# Side-chain substitutions in a minibinder against a RelE/ParE family toxin

The target was a bacterial toxin of the RelE/ParE family, part of a type II toxin-antitoxin system.

Target sequence: MAHRLAPEAEADLHDIWYYVAQESGSIEIADRLIDLITARFLLLTRHQYIGRRRDEDLRPGLRSFAVGEYLIIYRVEAEDVLILHVVRGTRDIQALLGS

The starting design was a helical minibinder of 94 residues: ALKAFLALGERFEGATPEEARRRSDVLEVLLEQVKEEFARGELPEISEEAVENIAQATRELKKVFNNPDASEQARREATELIVEAVRYVEAKLQ

The predicted pose of the binder on its target:
Amino acid sequence: MAHRLAPEAEADLHDIWYYVAQESGSIEIADRLIDLITARFLLLTRHQYIGRRRDEDLRPGLRSFAVGEYLIIYRVEAEDVLILHVVRGTRDIQALLGS
Amino acid sequence: ALKAFLALGERFEGATPEEARRRSDVLEVLLEQVKEEFARGELPEISEEAVENIAQATRELKKVFNNPDASEQARREATELIVEAVRYVEAKLQ
């Protein structure tokens, strides 16, 4: 079992890194957050169904997993985990996904 | 109920498997109370993300510590998850 990172999720991580580095004034804080989030991708490969089902409020087959104020939006595909987005919980996830 | 949840969750490391199982049951009861208080707007100091962090950690604790065949790694991962969730929520309260 493995994970794959969609291009949109990769962009999300870069945006998060930049935002946190800027707000905290610390590259080290931003790096630690990204390390924490990406370590959770590995956890998801071992526990693919740990995330909350989002079938009814987002899209069929989506799950979310919380890491602090961020949500990893992912799907299980053929025993792999596809990481679709990483968003801050203060955003309207449906508007982001449905744009 | 939030203070009691955080205190119990913070001290999850070092528990025997049977005590961890009992604590996970107590955490589940406290979590349900926290969810009700949050839904009623009685916990303005925390976010939906905070509730989701502790809910997700509690589900994993219950699953792992109610399974006598769970591996040591699974138990460590579940324990780390609750400790991190508690620390996240506590940091937001300061």
């Amino acid at each position: 079992m493995a994970h794959r990172l969609a291009p949109e999720a990769e962009a999300d991580l870069h945006d998060i890194w930049y935002y946190v580095a800027q707000e905290s004034g610390s590259i080290e804080i931003a790096d630690r957050l990204i390390d924490l989030i990406t370590a959770r991708f590995l956890l998801l490969t071992r526990h693919q169904y740990i995330g909350r089902r989002r079938d009814e409020d987002l899209r069929p087959g989506l799950r979310s997993f919380a890491v602090g104020e961020y949500l990893i939006i992912y799907r299980v595909e053929a025993e792999d985990v596809l990481i679709l987005h990483v968003v801050r919980g203060t955003r309207d996830i449906q508007a982001l996904l449905g744009s | 109920a939030l203070k009691a949840f955080l205190a119990l969750g913070e001290r999850f490391e070092g528990a025997t498997p049977e005590e961890a199982r009992r604590r996970s049951d107590v955490l589940e009861v406290l979590l349900e109370q926290v969810k009700e208080e949050f839904a009623r707007g009685e916990l303005p100091e925390i976010s939906e993300e905070a509730v989701e962090n502790i809910a997700q950690a509690t589900r994993e604790l219950k699953k792992v510590f109610n399974n006598p065949d769970a591996s040591e790694q699974a138990r460590r991962e579940a324990t780390e998850l609750i400790v991190e969730a508690v620390r996240y929520v506590e940091a937001k309260l300061q």

The site on the target spanned a helix (Leu36, Arg40, Leu43, Arg46), a following loop (His47, Ile50, Arg52), and a region of strands and loops that included Phe65 through Leu71 and Gly89. It offered hydrophobic side chains and exposed backbone among charged groups. The binder faced it with helix 3 (Glu49, Glu52, Asn53, Gln56, Glu60) and helix 4 (Glu77, Leu81, Glu84, Tyr88, Lys92).

Each variant was made from, and compared with, the best design so far, called the reference. All structures and outcomes were computed, and none was confirmed by experiment.

1. The Glu84Tyr variant was predicted to bind far less strongly than the reference, here the starting design. Glu84, on binder helix 4, had formed a salt bridge with target Arg40, and with the neutral tyrosine the binder could not be placed reliably. The starting design may have depended on that charge pair, and the substitution was dropped.

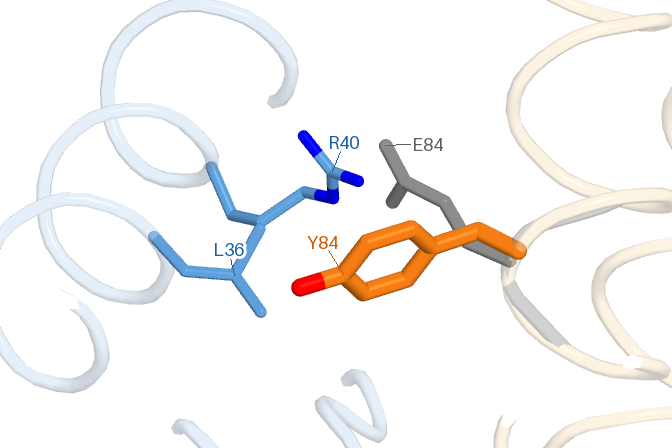
Glu84Tyr laid onto the earlier design's pose near target Leu36 and Arg40, with the old side chain gray, the new one orange and target residues blue. Dashes in these pictures mark polar contacts in a single prediction; the description keeps to bonds found in a majority of the models.

2. Ala74Ser left the modelled hold on the target about as it was. Ala74, on binder helix 4, had made no consistent contact, and serine only grazed target His47. A hydroxyl at this edge of the interface apparently added little, and the reference kept alanine.

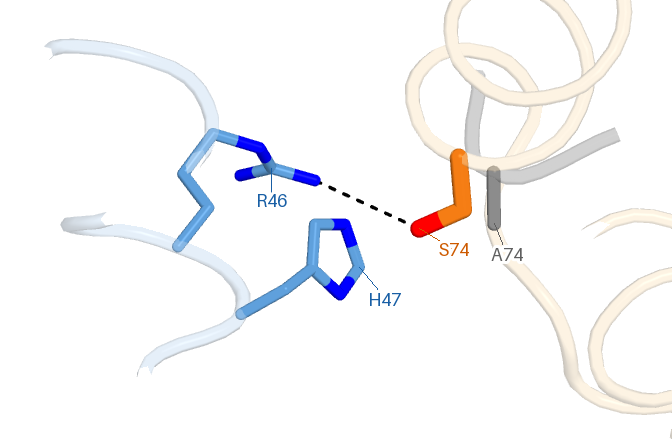
Ala74Ser with target Arg46 and His47.

3. For Glu52Pro/Arg59Glu, the computation gave much weaker binding. On binder helix 3, Glu52 had paired with target Arg52, while Arg59 had brushed target Ile50 and Arg52. The variant had no dependable binding geometry and was discarded. Proline removed a charge and could have distorted the helix, while the second substitution reversed a charge, but their effects could not be separated.

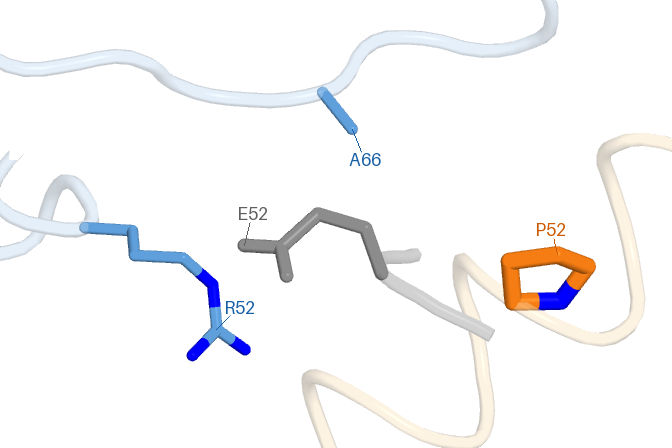
Glu52Pro with target Arg52 and Ala66.

4. Given Tyr88Met, binding was expected to be greatly diminished. Tyr88, on binder helix 4, had rested against target Gly68 and Glu69, whereas the variant found no well-defined position. A flat ring can cover the backbone exposed at a glycine, and flexible methionine was probably a poor replacement. Tyrosine stayed.

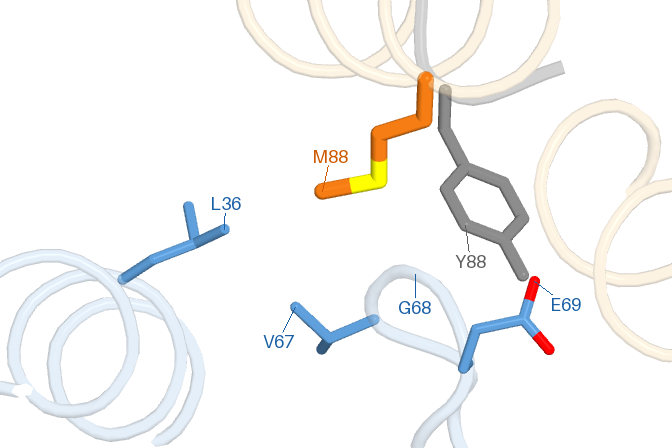
Tyr88Met with target Leu36, Val67, Gly68 and Glu69.

5. With Glu52Asp/Glu84Tyr, predicted binding went down. Both glutamates had formed salt bridges, Glu52 with target Arg52 and Glu84 with target Arg40. Aspartate kept the charge on a shorter side chain, while tyrosine removed it. The loss was smaller than with Glu84Tyr alone, but the complex was too uncertain to show why. Neither substitution was retained.

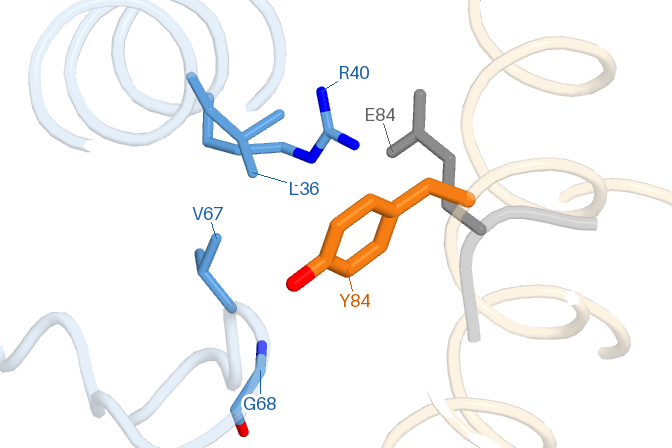
Glu84Tyr with target Leu36, Arg40, Val67 and Gly68.

6. The Gln56Ala variant seemed, in the model, to bind far less strongly than the reference. Gln56, on binder helix 3, had lain against target Phe65 and Ala66 and hydrogen-bonded to the Ala66 backbone. Alanine has neither the reach nor the amide to engage a strand in this way, which may explain why no convincing complex emerged. Glutamine was kept.

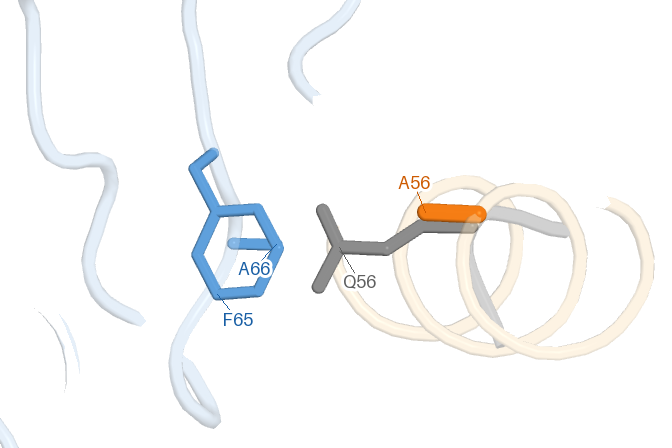
Gln56Ala laid onto the earlier design's pose beside target Phe65 and Ala66.

7. Glu49Met made the predicted hold on the target much tighter. Glu49, on binder helix 3, had sat against target Glu69 and Gly89. Methionine preserved those contacts and also reached target Leu71. The likely benefit was twofold, since a negative charge was removed from beside another and a nonpolar side chain met a leucine. This variant became the reference.

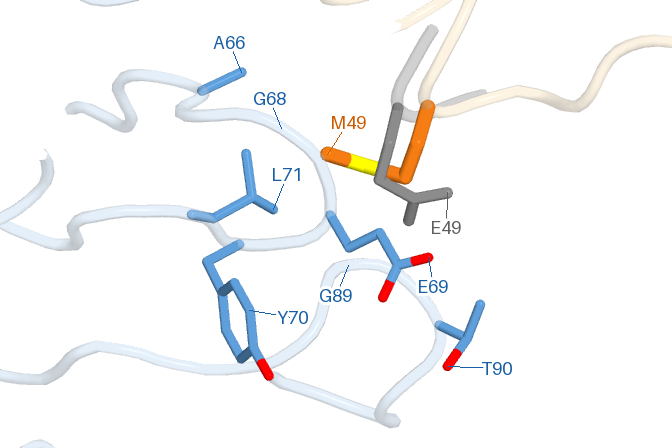
Glu49Met with surrounding target residues, including Glu69, Leu71 and Gly89.

8. The computed result for Leu31Ala/Gln56Ala was weaker binding. Position 31, on binder helix 2, had no lasting target contact before or after. Ala56 still touched target Phe65 but lost the packing and backbone hydrogen bond at Ala66. Elsewhere, binder Glu60 took over contacts with target Leu43 and His47 from binder Glu77. The result agreed with variant 6, although an effect of Leu31Ala on the binder's fold could not be excluded. The reference was unchanged.

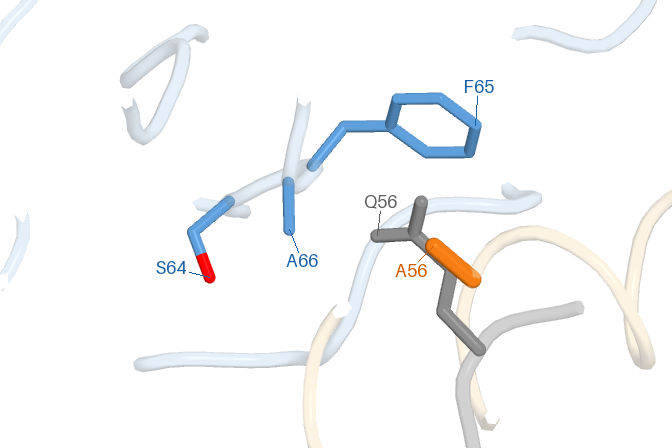
Gln56Ala with target Ser64, Phe65 and Ala66.

9. Given Asn53Thr/Glu77His, the model expected sharply diminished binding. Asn53, on binder helix 3, had hydrogen-bonded to the backbone of target Gly68. Glu77, on helix 4, had touched target Leu43, paired with Arg46 and hydrogen-bonded to His47. The variant could not be positioned with confidence and was set aside. Threonine's shorter reach, histidine's lack of negative charge, or both could have been responsible.

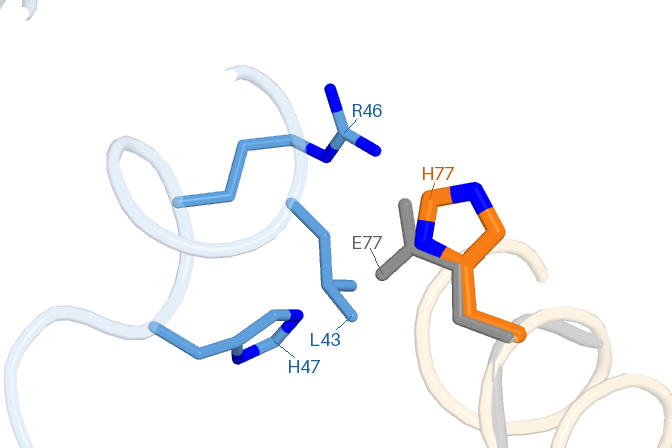
Glu77His laid onto the earlier design's pose near target Leu43, Arg46 and His47.

10. With Glu77Asp, predicted binding went up. The shorter acid kept the contact with target Leu43, the salt bridge to Arg46 and the hydrogen bond to His47, and now packed against His47 as well. Binder Gln73 came to rest on target Arg46, and binder Glu80 replaced Glu84 as the salt-bridge partner of target Arg40. Aspartate may have let helix 4 settle more snugly along the target helix. It joined Met49 in the reference.

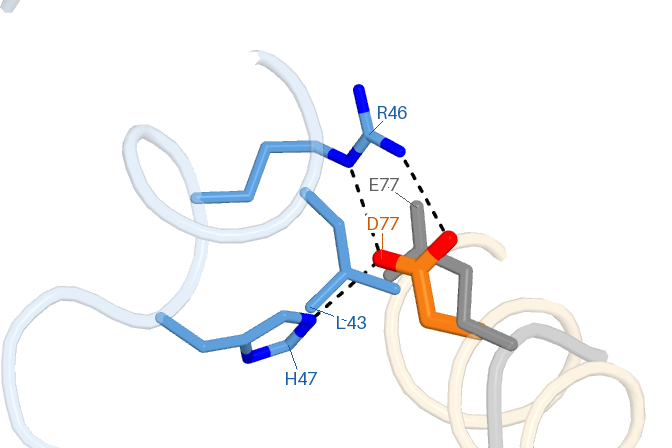
Glu77Asp with target Leu43, Arg46 and His47.

11. The Asp77Trp variant was predicted to bind far less strongly than the reference. Tryptophan lay against target Leu43, Ile50 and Phe65, but gave up the polar bonds to Arg46 and His47. Binder Gln73 left target Arg46, binder Leu81 left target Arg40, and the Arg40 salt bridge reverted from binder Glu80 to Glu84. New hydrophobic contact apparently could not compensate for a compact, well-placed acid, and aspartate remained.

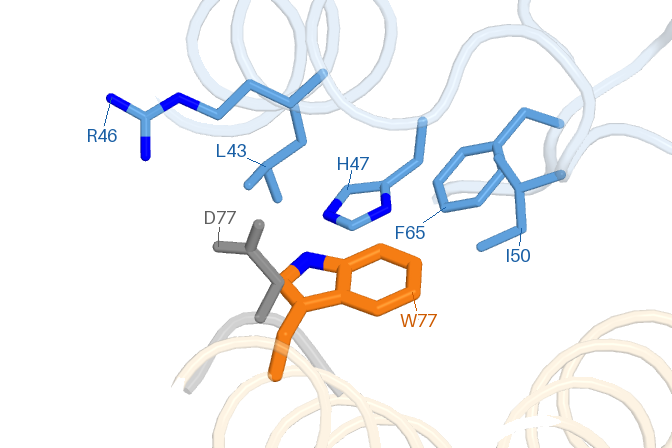
Asp77Trp with target Leu43, Arg46, His47, Ile50 and Phe65.

12. Glu60Leu/Glu84Tyr left the modelled hold tighter. On binder helix 3, Glu60 had packed against target Ile50, and leucine covered both Ile50 and His47. On helix 4, Glu84 had by now only skimmed target Arg40, whereas tyrosine met target Leu36 and Gly68 and hydrogen-bonded to the Gly68 backbone. Binder Arg59 gained a hydrogen bond to the backbone of target Ile50, while binder Leu81 lost contact with target Leu43. The contrast with variants 1 and 5 suggested that position 84 had become free to change once Glu80 held the Arg40 salt bridge. Neither substitution was tested alone on this reference, however, so the gain belonged to the pair, and both were carried forward.

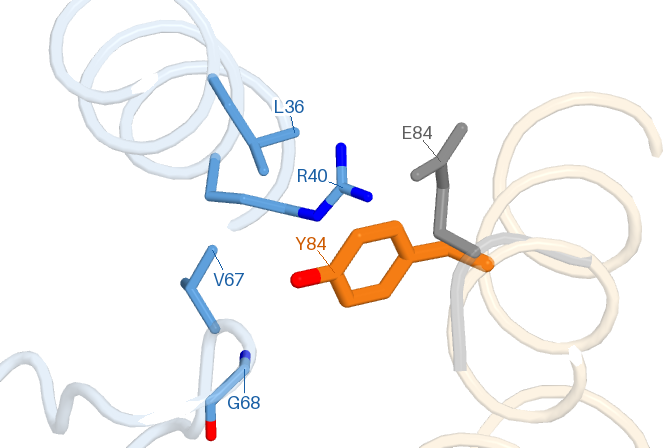
Glu84Tyr shown beside target Leu36, Arg40, Val67 and Gly68.

13. For Leu60Phe/Lys63His, computed binding was essentially unaltered. On binder helix 3, phenylalanine covered target His47 and Ile50 as leucine had, and His63 lost the faint contact that lysine had made with Ile50. Binder Arg59 lost its backbone hydrogen bond, and binder Leu81 its contact with target Arg40. The pair offered no evident advantage and was not adopted.

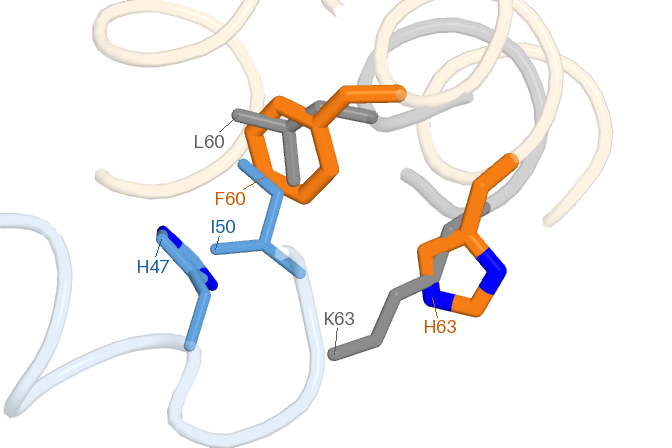
Leu60Phe/Lys63His with target His47 and Ile50.

14. Given Lys3Arg, binding was expected to be about the same. Position 3 lay on binder helix 1, where neither side chain engaged the target. An exchange of one positive residue for another presumably mattered little there, and the reference kept lysine.

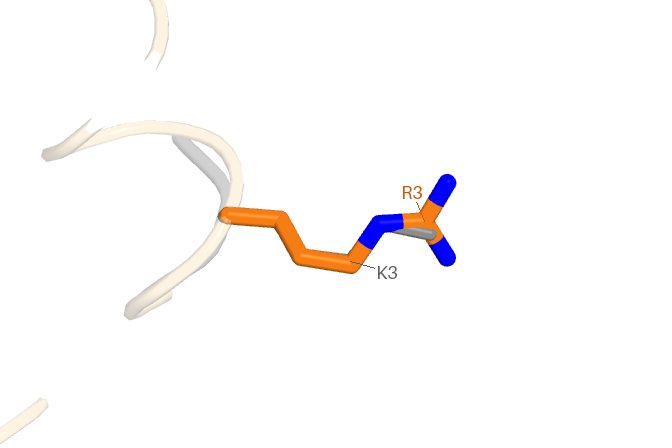
Lys3Arg, with no target residue close enough to be drawn.

15. With Lys92Arg, predicted binding stayed roughly level. Arginine preserved the salt bridge from binder helix 4 to target Glu69, suggesting that either positive side chain could serve. Binder Asn53 gained packing against target Gly68, while binder Tyr88 lost its packing and hydrogen bond with Glu69. Lysine was retained.

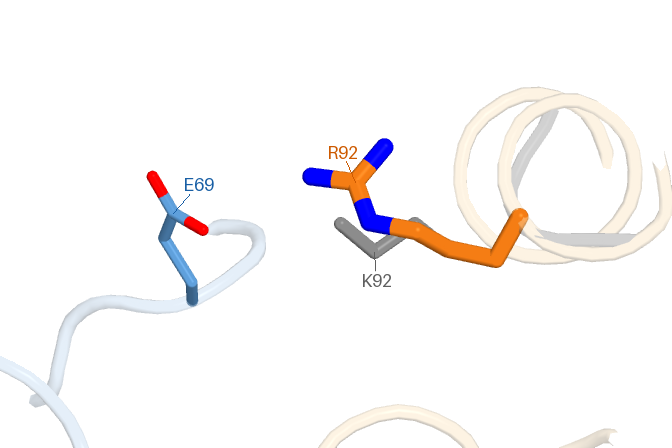
Lys92Arg with target Glu69.

16. The Leu81Tyr variant appeared, in the prediction, to bind less strongly than the reference. Leu81, on binder helix 4, had touched target Arg40 and Phe65. Tyrosine kept Phe65, lost Arg40 and hydrogen-bonded to the backbone of target Ala66. Binder Leu60 and Tyr84 also gained contacts with target Leu43 and Val67, respectively. The contacts alone did not explain the decline, although the larger, more polar ring may have fitted less comfortably. Leucine stayed.

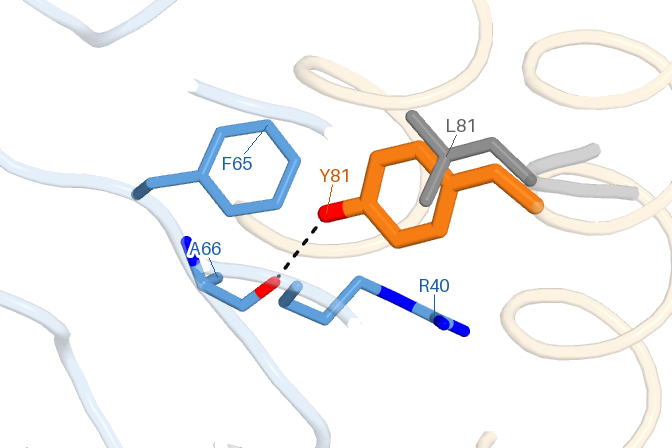
Leu81Tyr with target Arg40, Phe65 and Ala66.

The best design overall was variant 12, which carried Glu49Met/Glu60Leu/Glu77Asp/Glu84Tyr. Its interface was modelled with confidence, and it was predicted to bind far better than the start.

Final sequence: ALKAFLALGERFEGATPEEARRRSDVLEVLLEQVKEEFARGELPEISEMAVENIAQATRLLKKVFNNPDASEQARRDATELIVYAVRYVEAKLQ

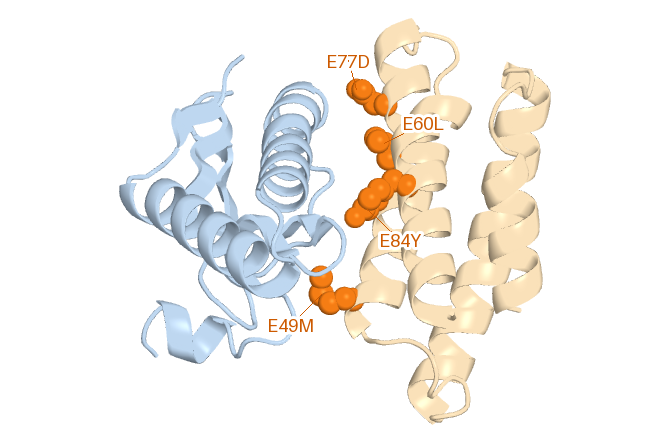
The whole final complex, with the target pale blue, the binder pale orange and the side chains that differ from the start as orange spheres.

On binder helix 3, the predictions favored nonpolar methionine at position 49, beside target Glu69 and Leu71, and glutamine at 56 to bond with the backbone of target Ala66. Binder Asn53 and Arg59 also bonded to target backbone, though neither was varied alone. Leucine or phenylalanine at 60 suited target His47 and Ile50, each as part of a double substitution.

On helix 4, the predictions favored an acid at 77, preferably aspartate, for target Arg46 and His47, and an acidic partner for target Arg40, supplied in the end by Glu80. They preferred leucine at 81 against target Phe65 and tyrosine at 88 over target Gly68 and Glu69, and accepted either lysine or arginine at 92. Tyrosine at 84 was favored only alongside Leu60, in a design where Arg40 already had another partner.

The changes to avoid, by these predictions, were trimming Gln56 to alanine, replacing the ring at 88 with methionine, placing bulky aromatics at 77 or 81, combining a helix 3 proline with a charge reversal, and removing an acid that still formed a salt bridge with a target arginine.